Designing a minibinder for a Terrimonas ferruginea choice-of-anchor J protein

A tyrosine on a helix stands out in a binding site made mostly of loops and strands. The site belongs to a choice-of-anchor J domain-containing protein from Terrimonas ferruginea, and the starting design is a helical minibinder of 79 residues. Nothing here is measured in the lab: every structure and every outcome comes from computational prediction.

Target sequence: MTKTALYRYALLGVLATGLMTSCQDKDENITEEPVADQTFSEEFDNLAAAEGRGWIFANKSDEIPVGIEKGWITTSAVPPQSGSGFLLSTYEASEGDVINAWAVSPEITVQNGDKVSFYTFSINDYVDPLDIYPDRLQLRLTTKPGDDMLSDDPTSAGAFTINLVDVNPLLIGSEAGYPSRWTKFEATISGLNKPVKGRVAFRYFVSDLAANGYGIGIDKLEYTSVNH

Starting design: MDYENLTPREKRNVLMAKVFFNVYKKYVKEIEELEENNDGSEESEKKFDEAMEKLEKMFEEIQEQQPEVYKILIELILQ

Modelled complex:
Amino acid sequence: MTKTALYRYALLGVLATGLMTSCQDKDENITEEPVADQTFSEEFDNLAAAEGRGWIFANKSDEIPVGIEKGWITTSAVPPQSGSGFLLSTYEASEGDVINAWAVSPEITVQNGDKVSFYTFSINDYVDPLDIYPDRLQLRLTTKPGDDMLSDDPTSAGAFTINLVDVNPLLIGSEAGYPSRWTKFEATISGLNKPVKGRVAFRYFVSDLAANGYGIGIDKLEYTSVNH
Amino acid sequence: MDYENLTPREKRNVLMAKVFFNVYKKYVKEIEELEENNDGSEESEKKFDEAMEKLEKMFEEIQEQQPEVYKILIELILQ
Repeated sequence: MTKTALYRYALLGVLATGLMTSCQDKDENITEEPVADQTFSEEFDNLAAAEGRGWIFANKSDEIPVGIEKGWITTSAVPPQSGSGFLLSTYEASEGDVINAWAVSPEITVQNGDKVSFYTFSINDYVDPLDIYPDRLQLRLTTKPGDDMLSDDPTSAGAFTINLVDVNPLLIGSEAGYPSRWTKFEATISGLNKPVKGRVAFRYFVSDLAANGYGIGIDKLEYTSVNH
Repeated sequence: MDYENLTPREKRNVLMAKVFFNVYKKYVKEIEELEENNDGSEESEKKFDEAMEKLEKMFEEIQEQQPEVYKILIELILQ
């Protein structure tokens, strides 16, 4: 074996070592870090306190009355599910024809298998009603959180294109449509390619307010990260 | 004015006031029972005071947040 041949094998060894270093960098780039625990809850006892935790309340209804720009209040005038209050939205959110009131969670990293639950009720009384104004509620997800996630169009879901739960989408005026007692709803996140920054949001969405829309309460939101 | 002649929004104000009126009646009944069972102890007086505060908070919240509904609620109570 000549000195030149040995030198050529030494260069190949250096290149192979360089490829192994690149493979080590590749292994570091391939290793996915676990998603940190994103588990949280919200009792909705106080609106300003929820805002301090990163909640956003926005009324995107048509013909929004002065002073109702958030679209939600916290109250205990009717017994809460838990704690000292609950989140309420009513027909007062719009003087027009469409309610579109939003309660948007803090930003979280969402992944498949994450679970979200909440309690809700309609303030309608179905036992001996003078009238019934059917209610509807959505829980939605965005994977594009940001300043433009909500639209000023009263019929728009904005960036919240994923519908996780739809309570009473047919506007049925009965207990079977929208429960009048605190009832638990839940969903499991699915259909994502990978963990991503997102927000969940409640949307009180009702159209044709001559015949629909009265009031709904929300309490005891629980988000459970699948890693924990 | 007759309920049937109200606008849909006015009808919902009446319906909401009736919901609060039913809660009011339950709280008054609870207060009356606490009064009947009050033995003069510090615990009995605290329970009564807490029930009174709950009723007062209810009225304050409705008056501040839903003033048109509050007016109807007061009319229902005074009938």

That tyrosine is the target's Y91. The binder's first helix lies against it and against Y133 and Y214, then continues past I123 to A77 and V78. The binder's second helix meets the target from I73 to A77. Each candidate makes one edit to the working design, meaning the best binder so far, and is compared with it.

Candidate 1. P8H replaces a proline early in the binder's first helix that rests on the target's A210. Predicted binding stays level. The histidine keeps that contact, adds packing against the target's Y133, and hydrogen bonds to Y133 and the A210 backbone. These extra contacts bring no evident gain, perhaps because they only replace bonds to water. The working design keeps P8.

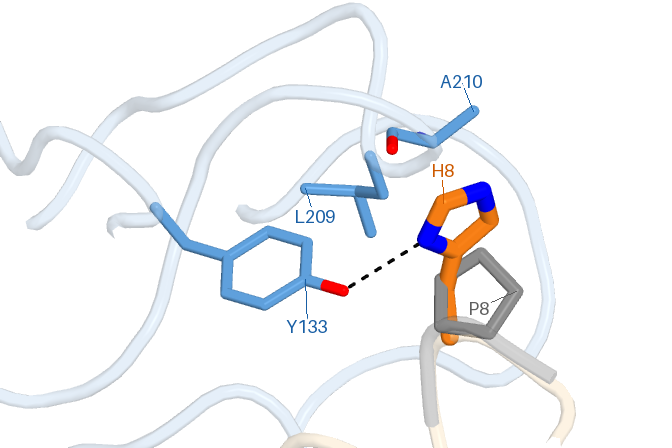
P8H near the target's Y133, L209 and A210, with the old side chain in gray, the new one in orange and target residues in blue. The close-ups each come from a single predicted structure, whose polar contacts are dashed; the discussion ignores those that don't recur across predictions.

Candidate 2. Q66M edits the loop after the binder's second helix, where glutamine only grazes the target's T90 and E92. The modelled binding is judged equivalent. Methionine grazes the same residues, while the binder's Y3, L15 and K18 lose their packing on the target's L130. One flexible, unbranched side chain seems able to stand in for another here. Q66 stays.

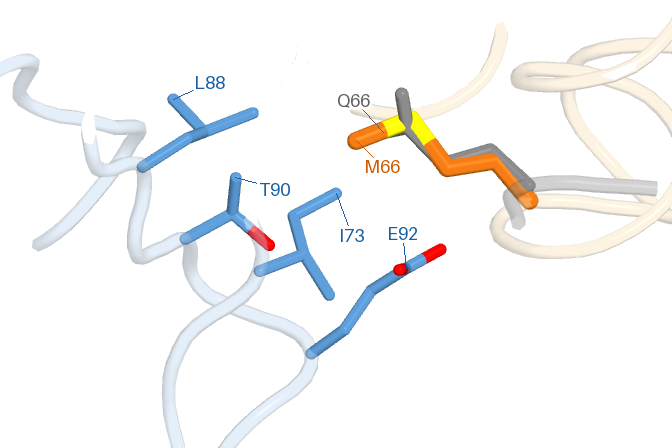
Q66M beside the target's I73, L88, T90 and E92.

Candidate 3. R12I replaces an arginine in the binder's first helix. It lies against the target's Y91, Y133 and Y214 and hydrogen bonds to the backbone of L209, N212 and G213. The variant's predicted binding trails the working design's by a wide margin. The model cannot place it reliably on the target. Isoleucine is short and has no side-chain hydrogen bond donors, so it probably cannot reach past the rings to secure that loop. R12 stays.

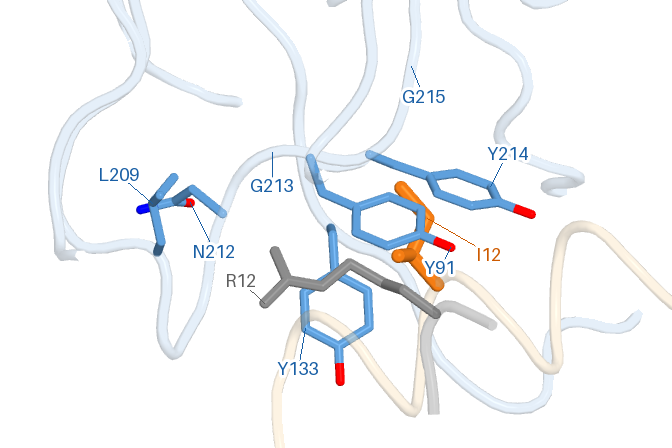
R12I, laid onto the earlier design's pose, among the target's Y91, Y133, L209, N212, G213, Y214 and G215.

Candidate 4. Q66I returns to the binder's loop glutamine, with its faint touch on the target's T90 and E92. The computed verdict is reduced binding. Isoleucine packs against E92, while the binder's Y3 and L15 come away from the target's L130, and L15 also leaves Y133. Q66M lost L130 contacts without penalty, so the likelier costs are the Y133 contact or a branched, greasy side chain pressed against an acid. The edit is dropped.

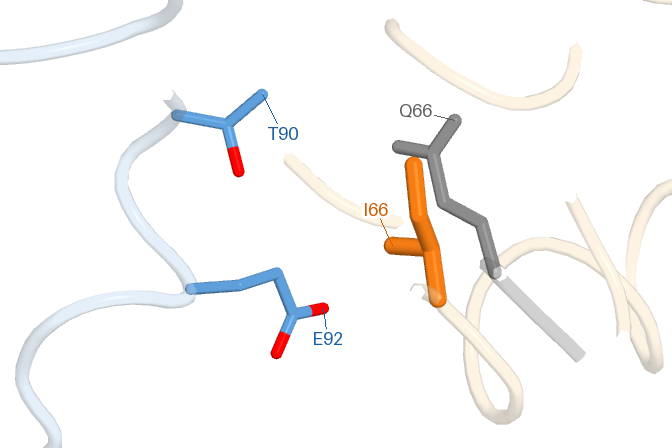
Q66I next to the target's T90 and E92.

Candidate 5. L15F enlarges a leucine in the binder's first helix that nestles among the target's L130, D131, Y133 and Y214, with its backbone hydrogen bonded to Y214. Predicted binding drops sharply. No trustworthy bound arrangement emerges. Both side chains are hydrophobic, so the problem is probably shape: a rigid ring may not fit the space that leucine fills. The working design retains L15.

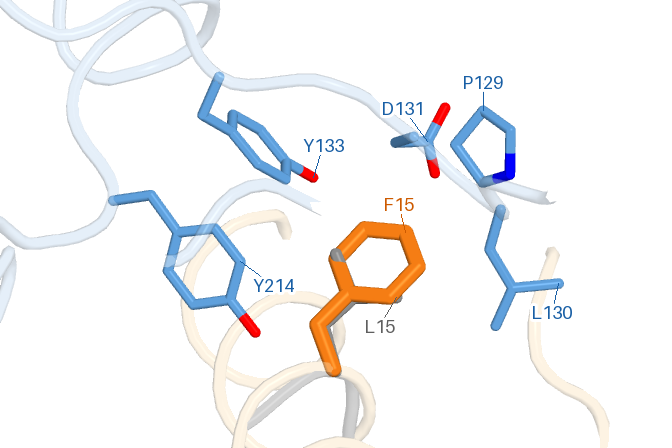
L15F with the target's P129, L130, D131, Y133 and Y214.

Candidate 6. M16R changes the next binder residue, a methionine that packs against the target's T90, I123 and Y214 and hydrogen bonds to Y214 through its backbone. The modelled binding is judged far worse. The variant has no dependable pose. A plausible reading is that this largely nonpolar patch cannot repay the cost of stripping water from a charged group. M16 stays.

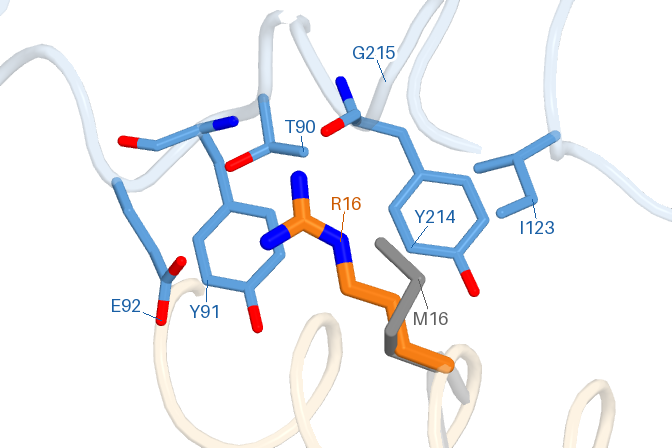
M16R, laid onto the earlier design's pose, near the target's T90, Y91, E92, I123, Y214 and G215.

Candidate 7. R12H puts histidine in place of the binder arginine that spans the target's tyrosines and bonds to the backbone of L209, N212 and G213. Predicted binding falls far short of the working design's. The placement of the binder becomes uncertain. Histidine can donate a hydrogen bond, but it is shorter and usually neutral, so it likely cannot make the same set. The arginine is kept.

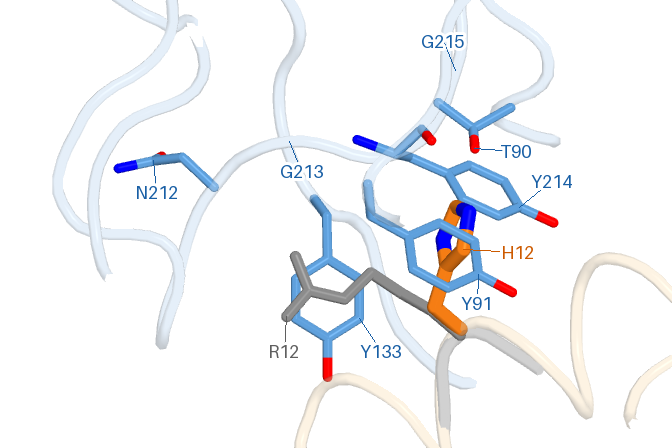
R12H, laid onto the earlier design's pose, among the target's T90, Y91, Y133, N212, G213, Y214 and G215.

Candidate 8. R12N gives the same binder position a small amide in place of the arginine lying against the target's Y91, Y133 and Y214. The computed verdict is greatly reduced binding. Again the model finds no convincing complex. Polarity alone appears insufficient, as asparagine lacks both the reach and the positive charge that aromatic faces attract. The working design is unchanged.

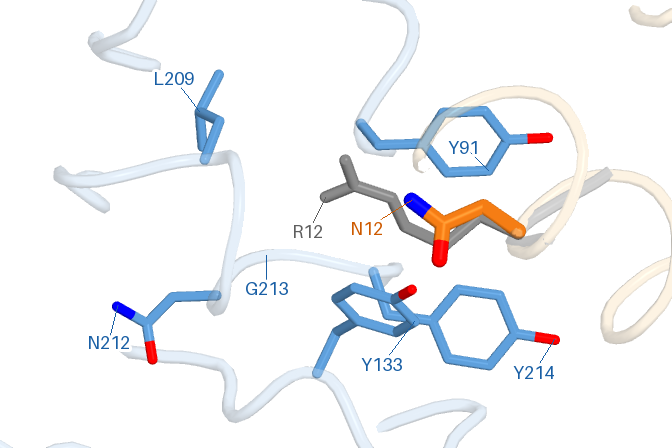
R12N, laid onto the earlier design's pose, with the target's Y91, Y133, L209, N212, G213 and Y214.

Candidate 9. M16K puts lysine where the binder's methionine covers the target's T90, I123 and Y214. Predicted binding drops steeply. Lysine forms a salt bridge with the target's E92, packs on Y91 and I123, and keeps the backbone bond to Y214, but no longer packs on T90 or Y214. The binder's K18 also leaves the target's L130, and V19 leaves I123. As with arginine, charge seems to suit this patch poorly, even with a salt bridge available. M16 stays.

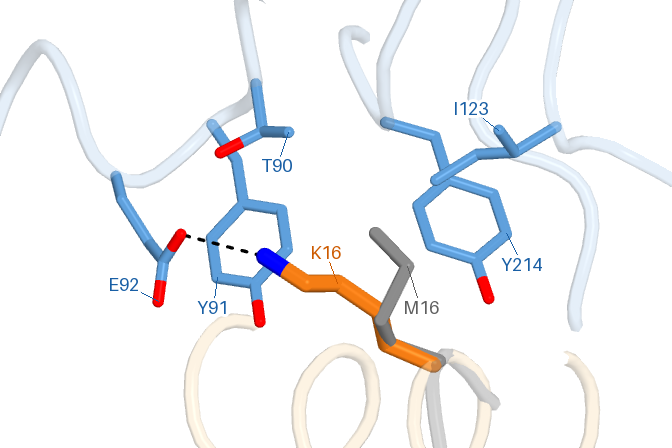
M16K beside the target's T90, Y91, E92, I123 and Y214.

Candidate 10. V19P replaces a valine in the binder's first helix that sits on the target's I123. The modelled binding is judged worse. Proline only brushes the target's V78, I123 and Y214. The binder gains contacts from R12 and M16 to Y91 and a salt bridge from K18 to the target's D125, but loses packing from Y3 to L130 and D131 and from L15 to L130. Proline probably fits I123 less well and, lacking a backbone NH, may distort the helix. V19 is retained.

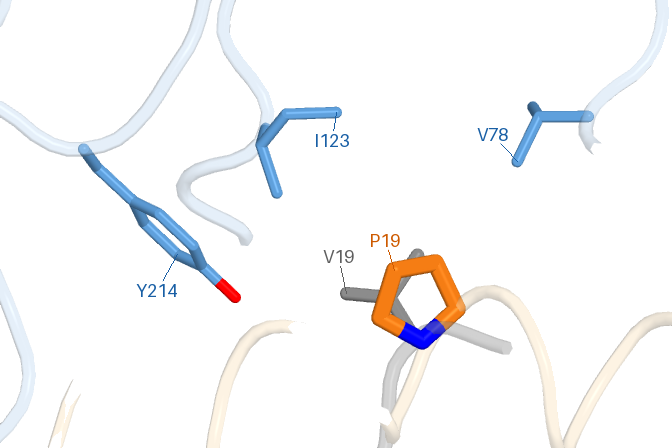
V19P near the target's V78, I123 and Y214.

Candidate 11. F20W enlarges a phenylalanine in the binder's first helix that rests against the target's A77 and V78. Predicted binding trails that of the working design. Tryptophan touches the same residues, but the binder's I62 loses its contact with A77. The larger ring may hold the second helix away from this target loop while gaining no new partner. F20 stays.

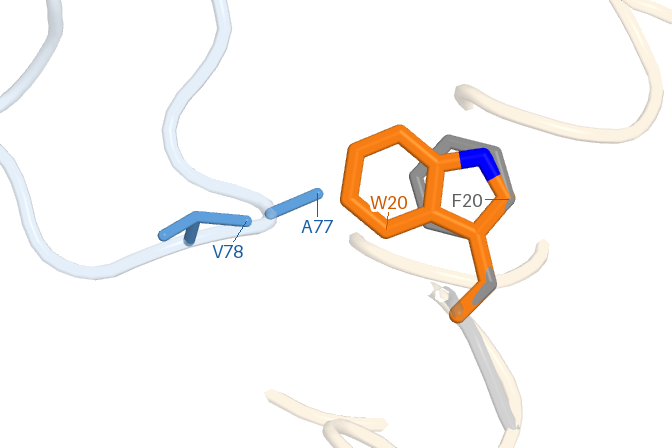
F20W at the target's A77 and V78, with the old binder laid onto the new pose.

Candidate 12. Y27R changes a tyrosine farther along the binder's first helix that makes only glancing contact with the target's S76 and P79. The computed verdict is improved binding. Arginine hydrogen bonds to the S76 backbone. Elsewhere, the binder's M16 gains packing on the target's Y91, and Q66 bonds to E92. A long, flexible donor likely suits this loop's backbone better than a stiff ring does. The working design now carries R27.

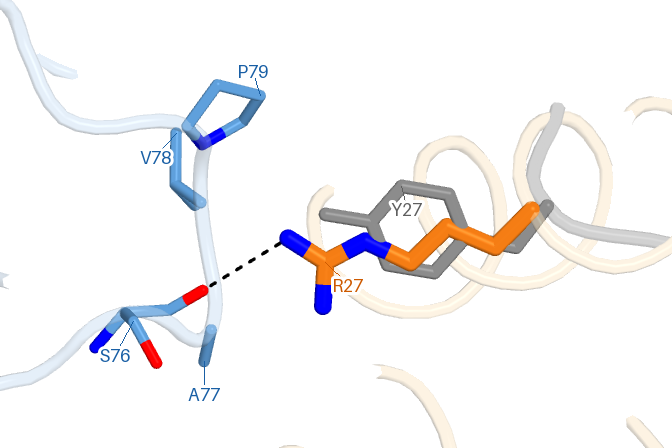
Y27R beside the target's S76, A77, V78 and P79.

Candidate 13. E68D shortens a glutamate in the binder's third helix that has no lasting contact with the target. Predicted binding stays level. Aspartate makes no lasting contact either, and keeping the same charge away from the interface would be expected to matter little. The working design keeps E68.

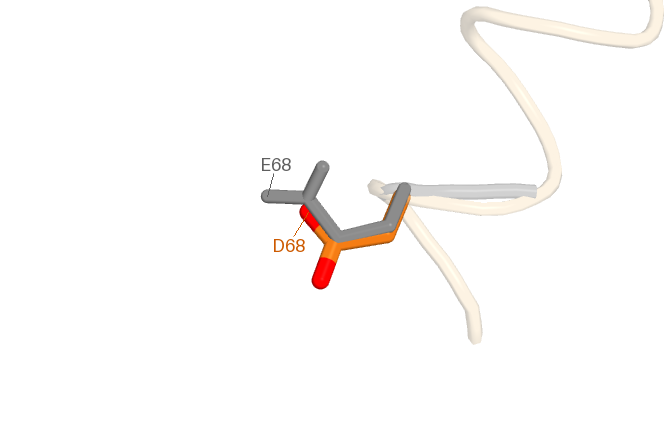
E68D, with no target residue close enough to be drawn.

Candidate 14. R12F swaps in an aromatic ring for the binder arginine that lies among the target's tyrosines and bonds to the backbone of L209, N212 and G213. In the working design, its own backbone also bonds to Y91. The modelled binding is judged far worse. No reliable pose is found. Phenylalanine could in principle stack with tyrosines, but its ring donates no hydrogen bonds. Taken with isoleucine, histidine and asparagine, this suggests the position needs length, charge and donors together. R12 stays.

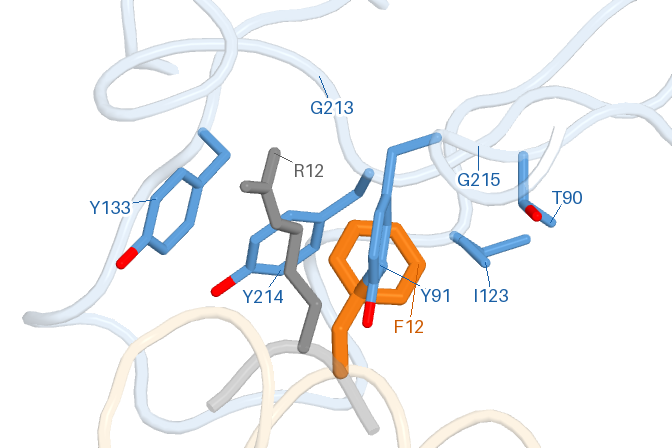
R12F among the target's T90, Y91, I123, Y133, G213, Y214 and G215.

Candidate 15. K18R exchanges one positive side chain for another in the binder's first helix, where lysine leans on the target's L130. Predicted binding resembles that of the working design. Arginine leans on L130 too. The contact probably uses the hydrocarbon stem that both residues share, so the tip makes little difference. K18 is kept.

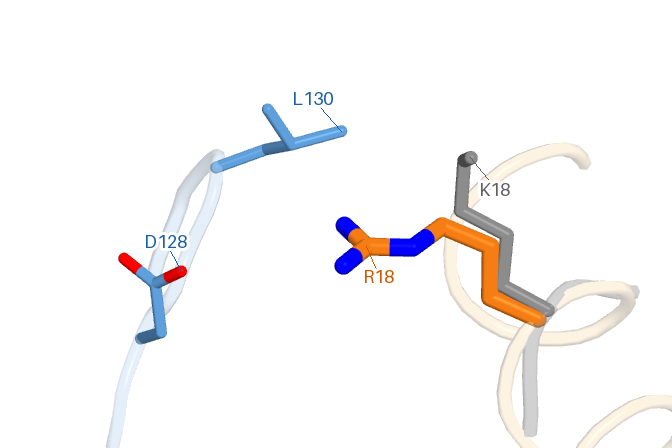
K18R near the target's D128 and L130.

Candidate 16. V19M lengthens the binder valine that sits on the target's I123. The computed verdict is reduced binding. Methionine reaches both V78 and I123 on the target, but the binder's M16 loses I123, and Y3 and L15 lose L130. The longer chain may crowd its neighbor and shift the helix. Proline also cost those L130 contacts, which suggests valine's particular shape helps seat the helix. V19 stays.

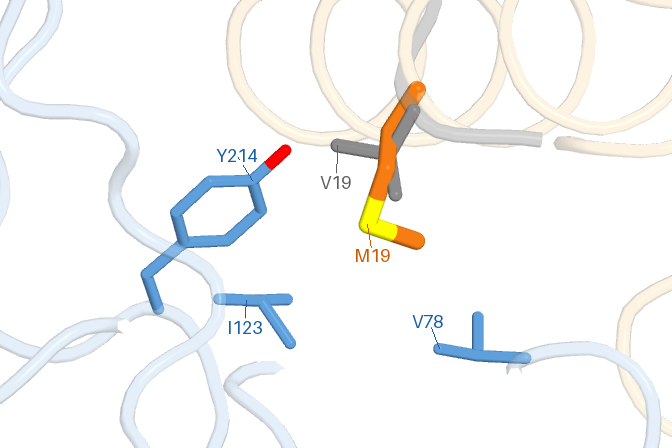
V19M with the target's V78, I123 and Y214.

Candidate 17. M58S shrinks a methionine in the binder's second helix that packs against the target's A77. Predicted binding rises. Serine only skims S76 and A77, but the binder's V23 now packs on the target's V78, K57 hydrogen bonds to the S84 backbone, and Q66 packs on I73. The binder's K18 leaves L130, and E61 loses its bonds to T75 and the A77 backbone. Removing bulk may let the helices settle differently around this loop, though no single contact explains the gain. S58 joins R27 in the working design.

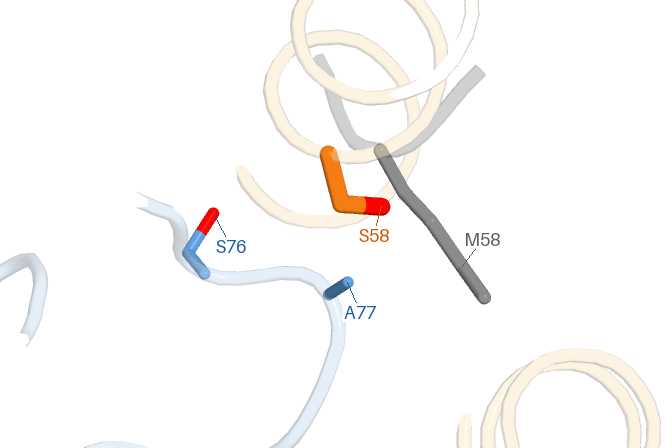
M58S beside the target's S76 and A77.

Candidate 18. M16R is tested on the updated working design, where the binder's methionine packs on the target's Y91 as well as T90, I123 and Y214. The modelled binding is judged far worse. The complex once more cannot be predicted with confidence. The edits elsewhere apparently do not make a charge any easier to bury here, and M16 stays.

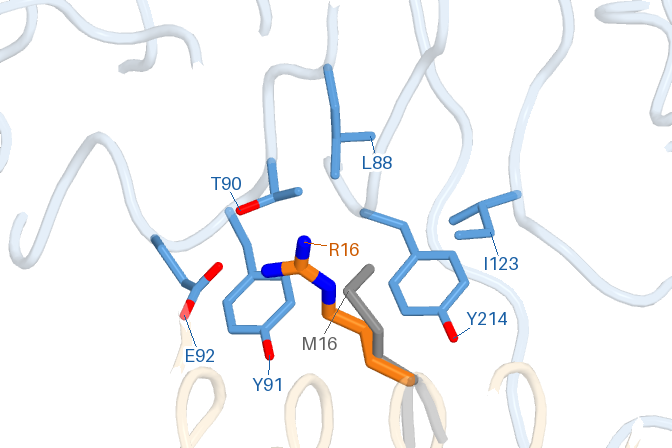
M16R, laid onto the earlier design's pose, near the target's L88, T90, Y91, E92, I123 and Y214.

The best design overall is candidate 17, which carries Y27R and M58S. Its predicted binding is far better than the starting design's, and its interface is modelled with confidence.

Final design: MDYENLTPREKRNVLMAKVFFNVYKKRVKEIEELEENNDGSEESEKKFDEAMEKLEKSFEEIQEQQPEVYKILIELILQ

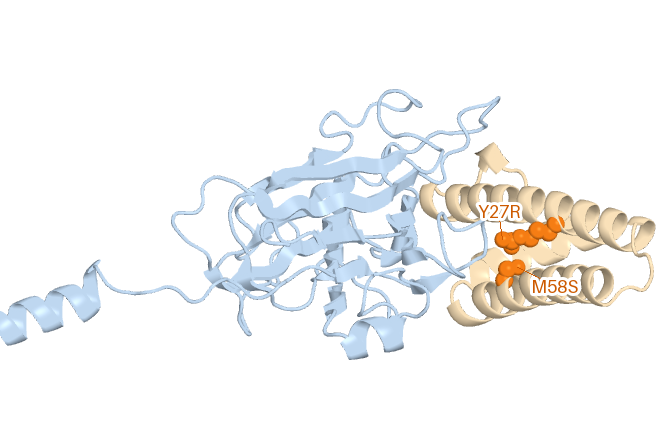
The whole final complex, with the target in pale blue, the binder in pale orange and the side chains that differ from the start as orange spheres.

For this target, the predictions favor an interface built on binder positions 12, 15 and 16. Position 12 wants arginine, lying among the target's Y91, Y133 and Y214 and bonding to the backbone of L209, N212 and G213. Position 15 wants leucine against the target's L130, Y133 and Y214, and position 16 an uncharged, flexible side chain such as methionine over T90, I123 and Y214. The binder's R9 and N13 also hydrogen bond to Y91, and Y3 to D131, though none of these is tested by an edit.

Around that center, the predictions favor valine at binder position 19 on the target's I123, phenylalanine at 20 on A77 and V78, arginine at 27 to reach the S76 backbone, and a small serine at 58. Binder positions 8, 18 and 68 tolerate the edits tried, and 66 accepts methionine. The changes to avoid, on these predictions, are replacing R12, placing positive charge at 16, enlarging 15, 19 or 20, and putting proline at 19 or isoleucine at 66.